ClpS is the adapter protein of the ATP-dependent Clp protease, here from Neisseria meningitidis serogroup B. The site addressed by this antibody Fv combined a partly hydrophobic helical face with a neighbouring polar loop.

Target sequence: MTAQHQSDTLLHRLNTLPPKRYGVFLLNDDYTTMEFVVEILTEIFMLGQEQAVAVMLLVHHEGKGLCGTYTRDIAQTKQQQVMQRAKAEGHPLQCIVEEI

Starting design: VH: EVQLVESGGGLVQPGGSLRLSCAASGFTFNSNFMNWVRQAPGKGLEWVGEIINFAGVVTTHYAESVKGRFTISRDDSKNSLYLQMNSLKTEDTAVYYCARFHIPMGRKGRGDNQVDPWGQGTTVTVSS VL: DIVMTQTPLSLSVTPGQPASISCKSSQSLQHGHGYHRLNWVLQKPGQSPQRLIYEASNRDSGVPDRFSGSGSGTDFTLKISRVEAEDVGVYYCMQIVLPITFGQGTKLEIK

Structure prediction before any mutation:
């Protein structure tokens, strides 16, 4: 197998593998309001109101809630948007990214 | 003052039904986790279920022992919470309390001086 | 379900003396970023329950400072520095991860 054939074969395999998926999660705390969490879920993660309330309650009850699943770069962007808005509005809300 | 008052308890045969009511006064009912808790004679506390209305979305959860038999609902026009109990068993004999549990997410910023009120309870006896 | 185990189940205390109640959970109650979903509830004789402590260590408004809560993870303690006659009743630890569960209760009496 020539170097070009090995390179082409590797690129084909990489192009057919599904991209790694990352979950973006909110962590519960005592001070971030329910209203703010729903706002984050609807505006940054584009959830409908019923789904946003369900995820907010999951964060409340379970301590951690999945907001969405993305490729790495998009997940990191979503995380940064959450953290920047939480800081700007004075909420201690934490947002993490984990490979799924 | 913040107050919860239960009513509707009584004597019922196994397999029967009963509807409990909980009237709230002195606080905003929205965005609060409302709960039913029961206490069998001489026993400890057992959670029955919760309801919350948030942003027009109603969510309920139930203890496994009552799931499928009990239904929690509310009537905003009467500022009231309800527990519909069907297929009652002798094991359901208890004092039933309604309570608002002050859950931490956002509580300190919205009313950290509020007490979690419990009603005085209403007695349900399931007996032949 | 998270099992909550209280010890002791009964206490008899001379007025003015301290009391201590232990609560152990079958799973960590650490929730989100370092917070614990553990409350302490008192049921006085002939009364409905009332919350004393939330998030393991925070006193509710109107609760005397002789009550204190501590602990983390799976091990929690309620302490009364100087027991008074009005402190009699049954103390429950309560965890609020669904499904909500209570300890068995600790009956506090004055001797």
């Amino acid at each position: 197998m020539t170097a070009q054939h090995q390179s082409d074969t590797l690129l084909h395999r990489l192009n057919t593998l599904p991209p790694k998926r990352y979950g973006v999660f909110l962590l519960n705390d005592d001070y971030t309001t329910m209203e703010f969490v729903v706002e984050i879920l609807t505006e940054i993660f584009m959830l409908g109101q019923e789904q946003a309330v369900a995820v907010m309650l999951l964060v409340h009850h379970e301590g951690k809630g999945l907001c969405g699943t993305y490729t790495r770069d998009i997940a990191q962007t979503k995380q940064q948007q959450v953290m920047q808005r939480a800081k700007a509005e004075g909420h201690p809300l934490q947002c993490i990214v984990e490979e799924i | 003052e913040v107050q919860l008052v239960e009513s509707g308890g009584g004597l019922v045969q196994p397999g029967g039904s009963l509807r409990l009511s909980c009237a709230a006064s002195g606080f905003t009912f929205n965005s609060n986790f409302m709960n039913w808790v029961r206490q069998a004679p001489g026993k400890g506390l057992e959670w029955v279920g919760e309801i919350i209305n948030f942003a027009g979305v109603v969510t309920t959860h139930y203890a496994e022992s009552v799931k499928g038999r009990f239904t929690i609902s509310r009537d905003d026009s009467k500022n009231s919470l309800y527990l519909q109990m069907n297929s009652l068993k002798t094991e359901d004999t208890a004092v039933y309390y309604c309570a608002r549990f002050h859950i931490p997410m956002g509580r300190k910023g919205r009313g950290d001086n509020q007490v979690d009120p419990w009603g005085q309870g209403t007695t349900v006896t399931v007996s032949s | 379900d998270i099992v909550m185990t209280q010890t002791p189940l009964s206490l008899s205390v001379t007025p003015g003396q301290p009391a201590s109640i232990s609560c152990k959970s079958s799973q960590s109650l650490q929730h989100g970023h370092g917070y614990h979903r553990l409350n302490w509830v008192l049921q006085k004789p002939g009364q409905s329950p009332q919350r004393l402590i939330y998030e393991a260590s925070n006193r509710d408004s109107g609760v005397p400072d002789r009550f204190s809560g501590s602990g983390s993870g799976t091990d929690f303690t309620l302490k009364i520095s100087r027991v008074e006659a009005e402190d009699v009743g049954v103390y429950y630890c309560m965890q609020i991860v669904l499904p909500i569960t209570f300890g068995q209760g600790t009956k506090l009496e004055i001797k």

All structures and binding outcomes here were predicted by computer, not measured. Numbering is sequential along each chain; binder residues are marked VH or VL, and unmarked residues belong to ClpS.

## Variant 1: VL H31R

VL H31, in CDR-L1, lay against N28, E62 and G63 and hydrogen-bonded to the backbone of H60, H61 and G63. Its replacement by arginine ranked better and became the baseline. The arginine bonded to N28 through its own backbone and reached the backbone of H61 and E62, suggesting that a long hydrogen-bond donor suited this spot.

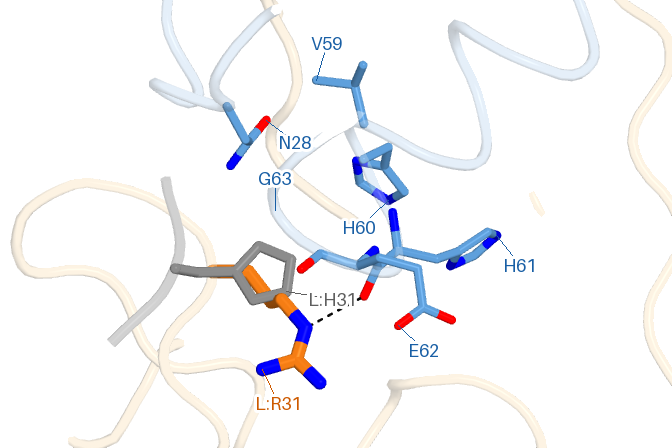
VL H31R near N28, H61, E62 and G63, with the old side chain gray, the new one orange and target residues blue. Each close-up shows one of several predicted models, with close polar atoms joined by dashes; the description keeps to bonds found in a majority of the models.

## Variant 2: VL R31T+G32H

This pair replaced the new arginine and VL G32, which only grazed N28. It ranked worse. VL H32 met L27 and Q94 and bonded to the N28 backbone, but VL T31 hardly reached the target. Losing the arginine's contacts probably outweighed the gain.

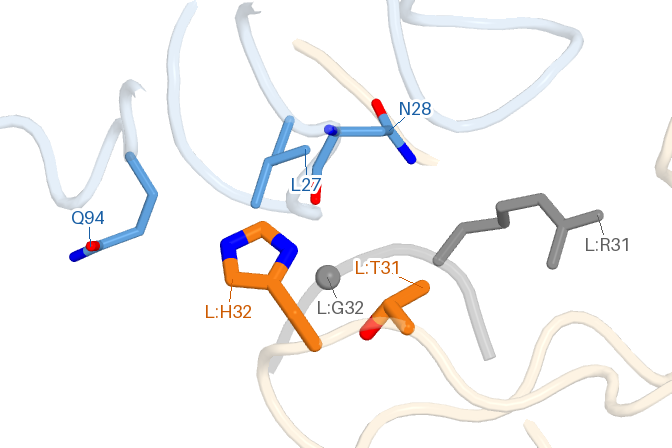
VL R31T+G32H beside L27, N28 and Q94, with the old binder overlaid on the new pose.

## Variant 3: VH I52W + VL L98N

VH I52 rested on L57, and VL L98 on H61. The variant ranked far worse and could not be placed reliably on ClpS. Tryptophan may have been too bulky for the helical face, but no contacts were available to support that idea.

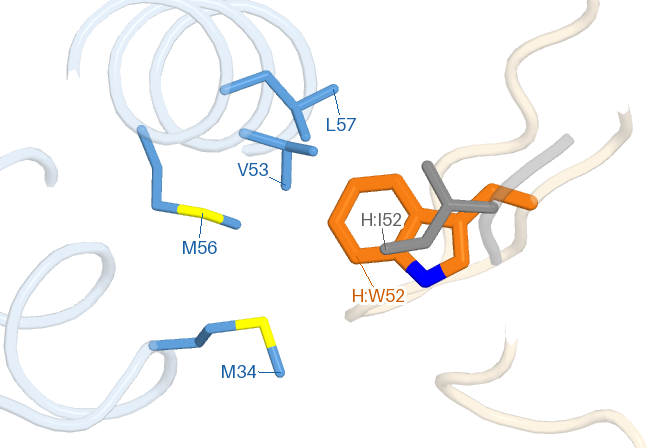
VH I52W with M34, V53, M56 and L57.

## Variant 4: VH A55L+K108R

VH A55 bonded through its backbone to Q49, while VH K108 leaned on Y31. Ranking far better, this variant became the baseline. VH L55 kept the bond and added contact with V38, whereas VH R108 only brushed D30 and Y31. Extra hydrophobic packing was a plausible cause, although neither replacement was tested alone and CDR-L1 also gained hydrogen bonds to N28 and D30.

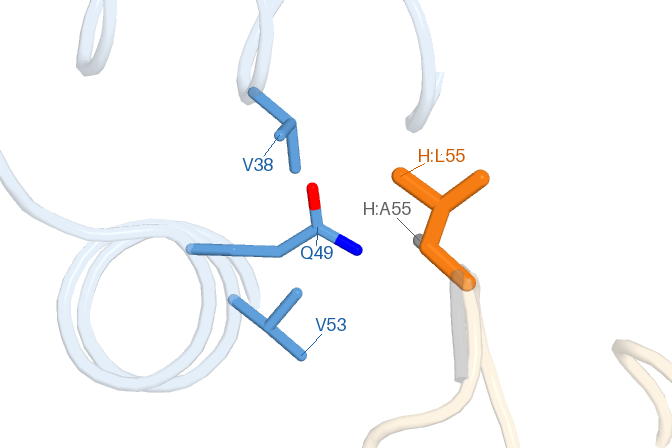
VH A55L among V38, Q49 and V53.

## Variant 5: VL H33D

VL H33 touched L27 and shared a backbone hydrogen bond with N28. With aspartate there, the design ranked far worse. VL D33 still bonded to N28, but the backbone pairing and L27 contact disappeared, as did bonds from VH G106 and VL Y35 to D30. A negative charge probably sat poorly near the acidic D29 and D30.

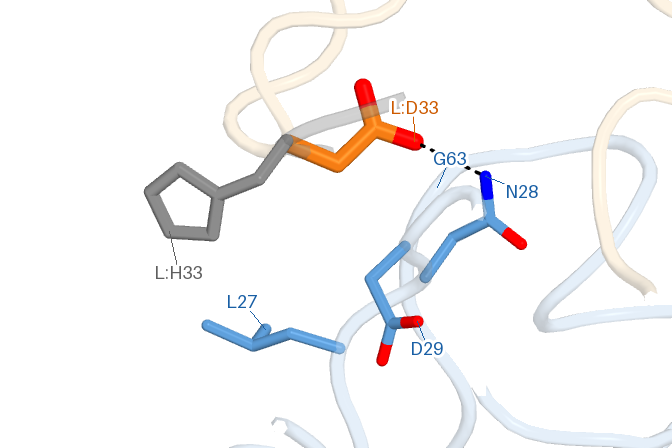
VL H33D with L27, N28, D29 and G63.

## Variant 6: VH V57R+G106L

VH V57 contacted Q49, E50 and V53, and VH G106 paired its backbone with those of D30 and T32. The combination ranked far worse. Although VH R57 formed a salt bridge with E50, VH L106 lost the backbone bonds and VH F54 left V38. Glycine, having no side chain, may have let CDR-H3 approach the target loop more closely.

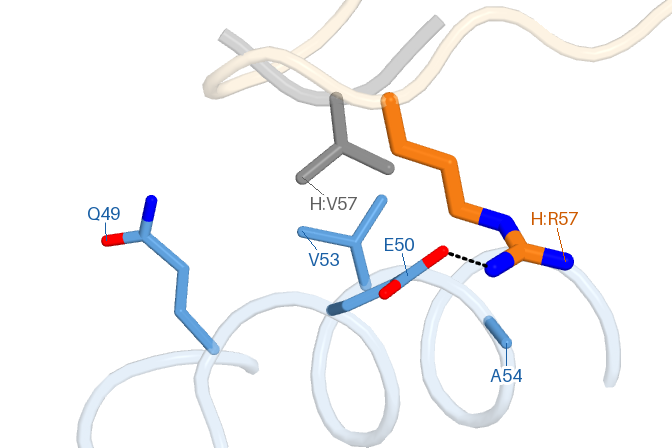
VH V57R beside Q49, E50, V53 and A54.

## Variant 7: VH P104G+R107S

VH P104 sat against D30, and VH R107 skimmed D30 and Y31. The ranking barely moved, so the baseline stayed. VH G104 made little contact, and VH S107 bonded to the D30 backbone while VH G106 lost its bond there, possibly an even trade.

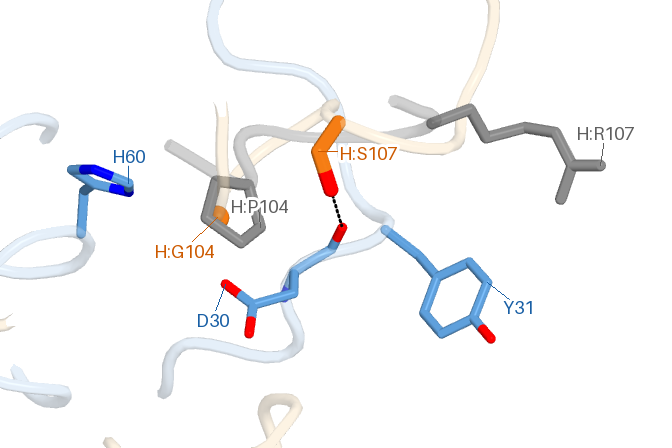
VH P104G+R107S near D30, Y31 and H60.

## Variant 8: VL R31K+H33D

VL R31 engaged N28, E62 and G63, while VL H33 engaged L27 and N28. Replacing both ranked worse. The lysine retained only E62, the aspartate again bonded to N28 without backbone pairing, and VL R37 lost a salt bridge with D30. The acidic replacement seemed once more to unsettle CDR-L1, though the contacts did not explain the milder penalty.

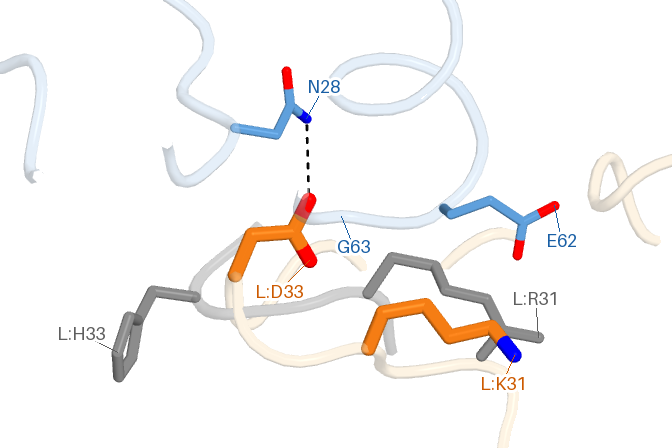
VL R31K+H33D with N28, E62 and G63, the old binder superimposed on the new pose.

## Variant 9: VH G106F+R108L

These replacements removed the glycine bonded to D30 and T32 and the arginine that brushed D30 and Y31. The result ranked worse. VH F106 touched T33 but lacked the backbone bonds, and VH L108 found no lasting contact. Packing apparently made a poor substitute for backbone pairing, though either replacement could have contributed.

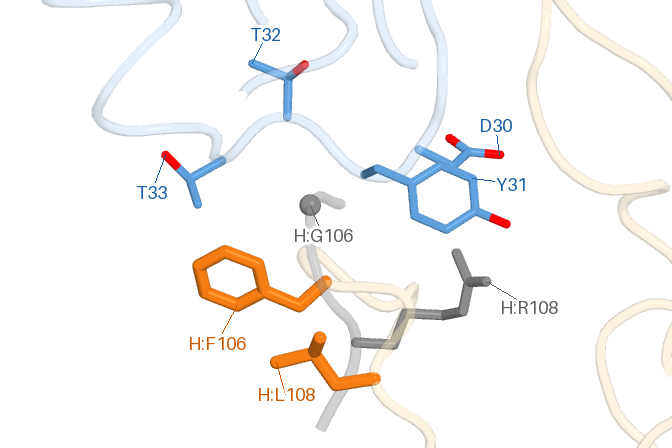
VH G106F+R108L along D30, Y31, T32 and T33.

## Variant 10: VH R108Y

Here VH R108, with its faint contacts to D30 and Y31, was replaced alone. Tyrosine ranked about the same and was not kept. It lay more fully against both residues, but VH G106 lost its bond to D30, perhaps cancelling any benefit.

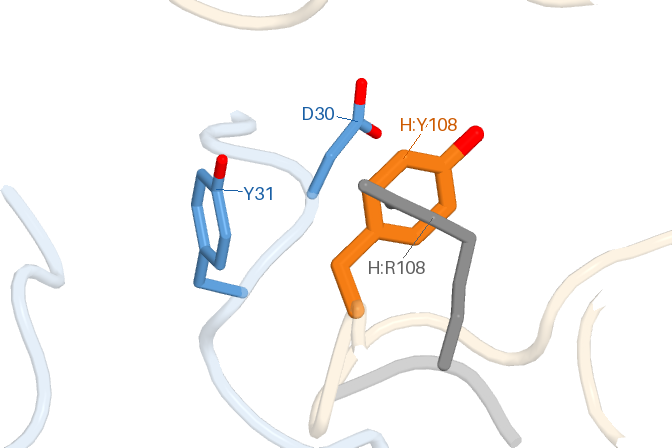
VH R108Y next to D30 and Y31.

## Variant 11: VH M105R + VL L98T

VH M105 nestled against M34, M56 and H60, and VL L98 against H61. This pair ranked slightly better and was carried forward. VH R105 formed a salt bridge with D30 and hydrogen bonds to N28, H60 and the T32 backbone, while VL T98 scarcely met H61. The new polar network probably did little more than repay the lost packing.

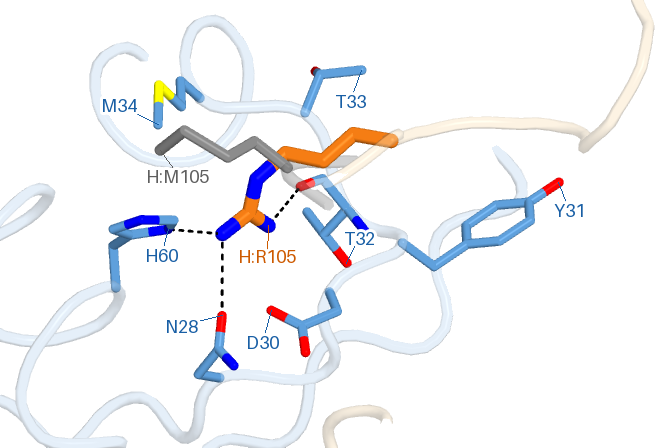
VH M105R among N28, D30, T32, M34 and H60, with the old binder overlaid on the new pose.

## Variant 12: VH P104S + VL H33D

In the new baseline, VH P104 grazed D30, while VL H33 touched L27 and D29 and paired with the N28 backbone. The variant ranked far worse. VH S104 bonded to N28 and the H60 backbone, but VL D33 contacted only N28, and VH R105 lost its bond to that residue. Given variant 5, aspartate was the likelier cause.

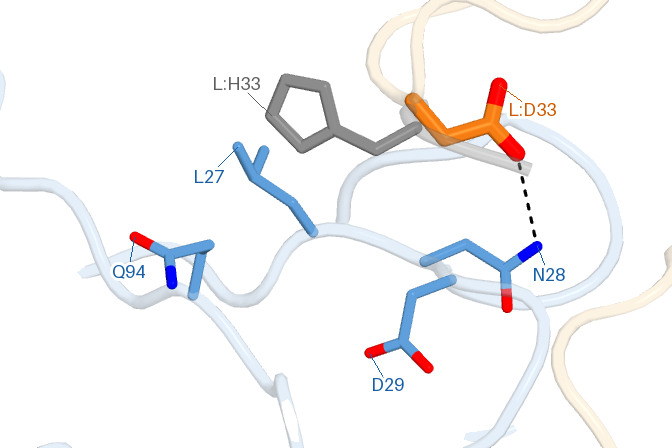
VL H33D near L27, N28, D29 and Q94.

## Variant 13: VL H33D

The same histidine, contacting L27, N28 and D29, was now replaced with VH P104 left intact. This too ranked far worse. VL D33 met N28 and G63 but gave up L27, D29 and the backbone pairing. Aspartate alone therefore sufficed for a large drop, consistent with repulsion from the acidic loop.

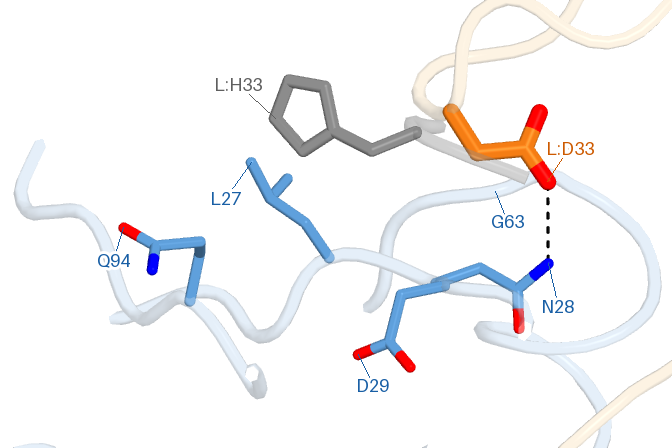
VL H33D with L27, N28, D29, G63 and Q94.

## Variant 14: VH S31H+P104S

VH S31 and VH P104 made only glancing contact with E35 and D30, respectively. Their replacement left the ranking essentially unchanged, and the baseline stood. VH H31 gained a hydrogen bond to E35, while VH S104 remained peripheral. Lost packing by VH I52 and VH L55 may have offset the new bond.

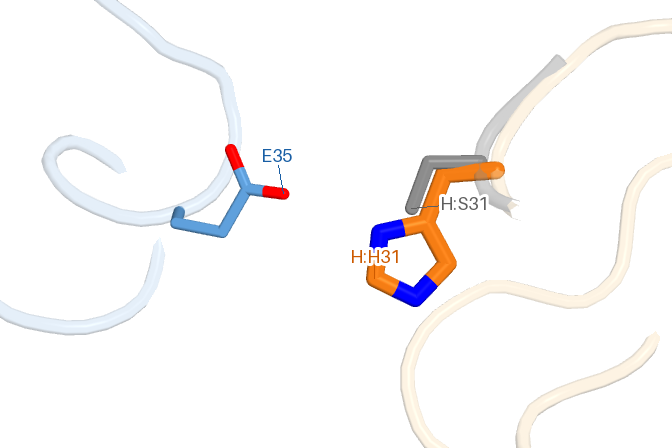
VH S31H beside E35.

## Variant 15: VH G106P + VL R37L

VH G106 now paired with the Y31 backbone, and VL R37 formed a salt bridge with D30 while touching H60 and bonding to its backbone. The variant ranked far worse, with no dependable model of the complex. Proline lacks a backbone hydrogen-bond donor and leucine lacks charge, so either could have removed an anchor.

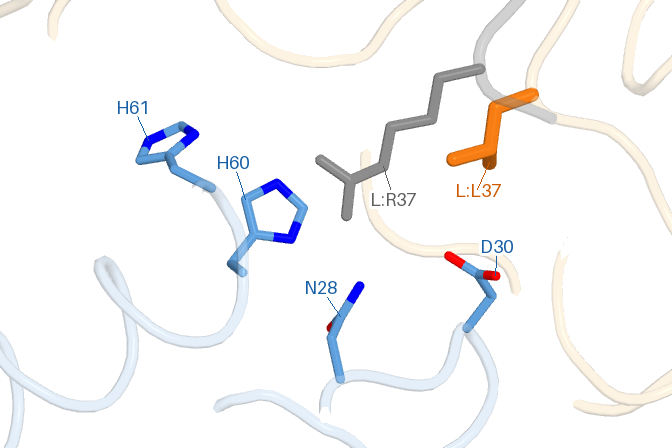
VL R37L with N28, D30, H60 and H61.

## The final design

Variant 11 was the best overall, carrying VH A55L+M105R+K108R and VL H31R+L98T. It ranked far better than the start in predicted binding, and its interface was modelled with confidence.

Final sequence: VH: EVQLVESGGGLVQPGGSLRLSCAASGFTFNSNFMNWVRQAPGKGLEWVGEIINFLGVVTTHYAESVKGRFTISRDDSKNSLYLQMNSLKTEDTAVYYCARFHIPRGRRGRGDNQVDPWGQGTTVTVSS VL: DIVMTQTPLSLSVTPGQPASISCKSSQSLQRGHGYHRLNWVLQKPGQSPQRLIYEASNRDSGVPDRFSGSGSGTDFTLKISRVEAEDVGVYYCMQIVTPITFGQGTKLEIK

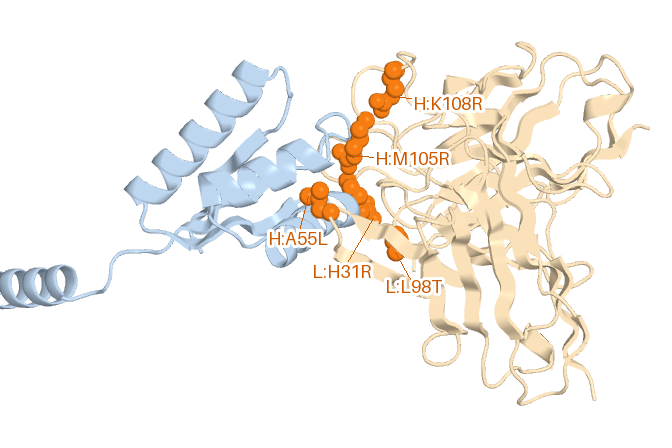
The final complex, with ClpS pale blue, the binder pale orange and side chains that differ from the start as orange spheres.

## What the predictions favored

On the helical face, the predictions favored hydrophobic coverage. Aromatic VH F33 and VH F54 met M34 and its surroundings, while aliphatic VH I52, VH L55 and VH V57 covered L57, V38 and V53.

Around the polar loop and H60, they favored positive charge and backbone hydrogen bonds. VH R105 and VL R37 paired with D30, which aromatic VL Y35 also contacted. VL R31 and VL H33 held N28, and the small VH G106 lay along the target backbone. VH positions 31, 104, 107 and 108 appeared more tolerant.

The clearest thing to avoid was aspartate at VL position 33. Variants that replaced VH G106, VH I52, VL R31 or VL R37 also ranked worse, though always alongside a second replacement. Added contacts often brought no predicted benefit when existing ones were lost elsewhere.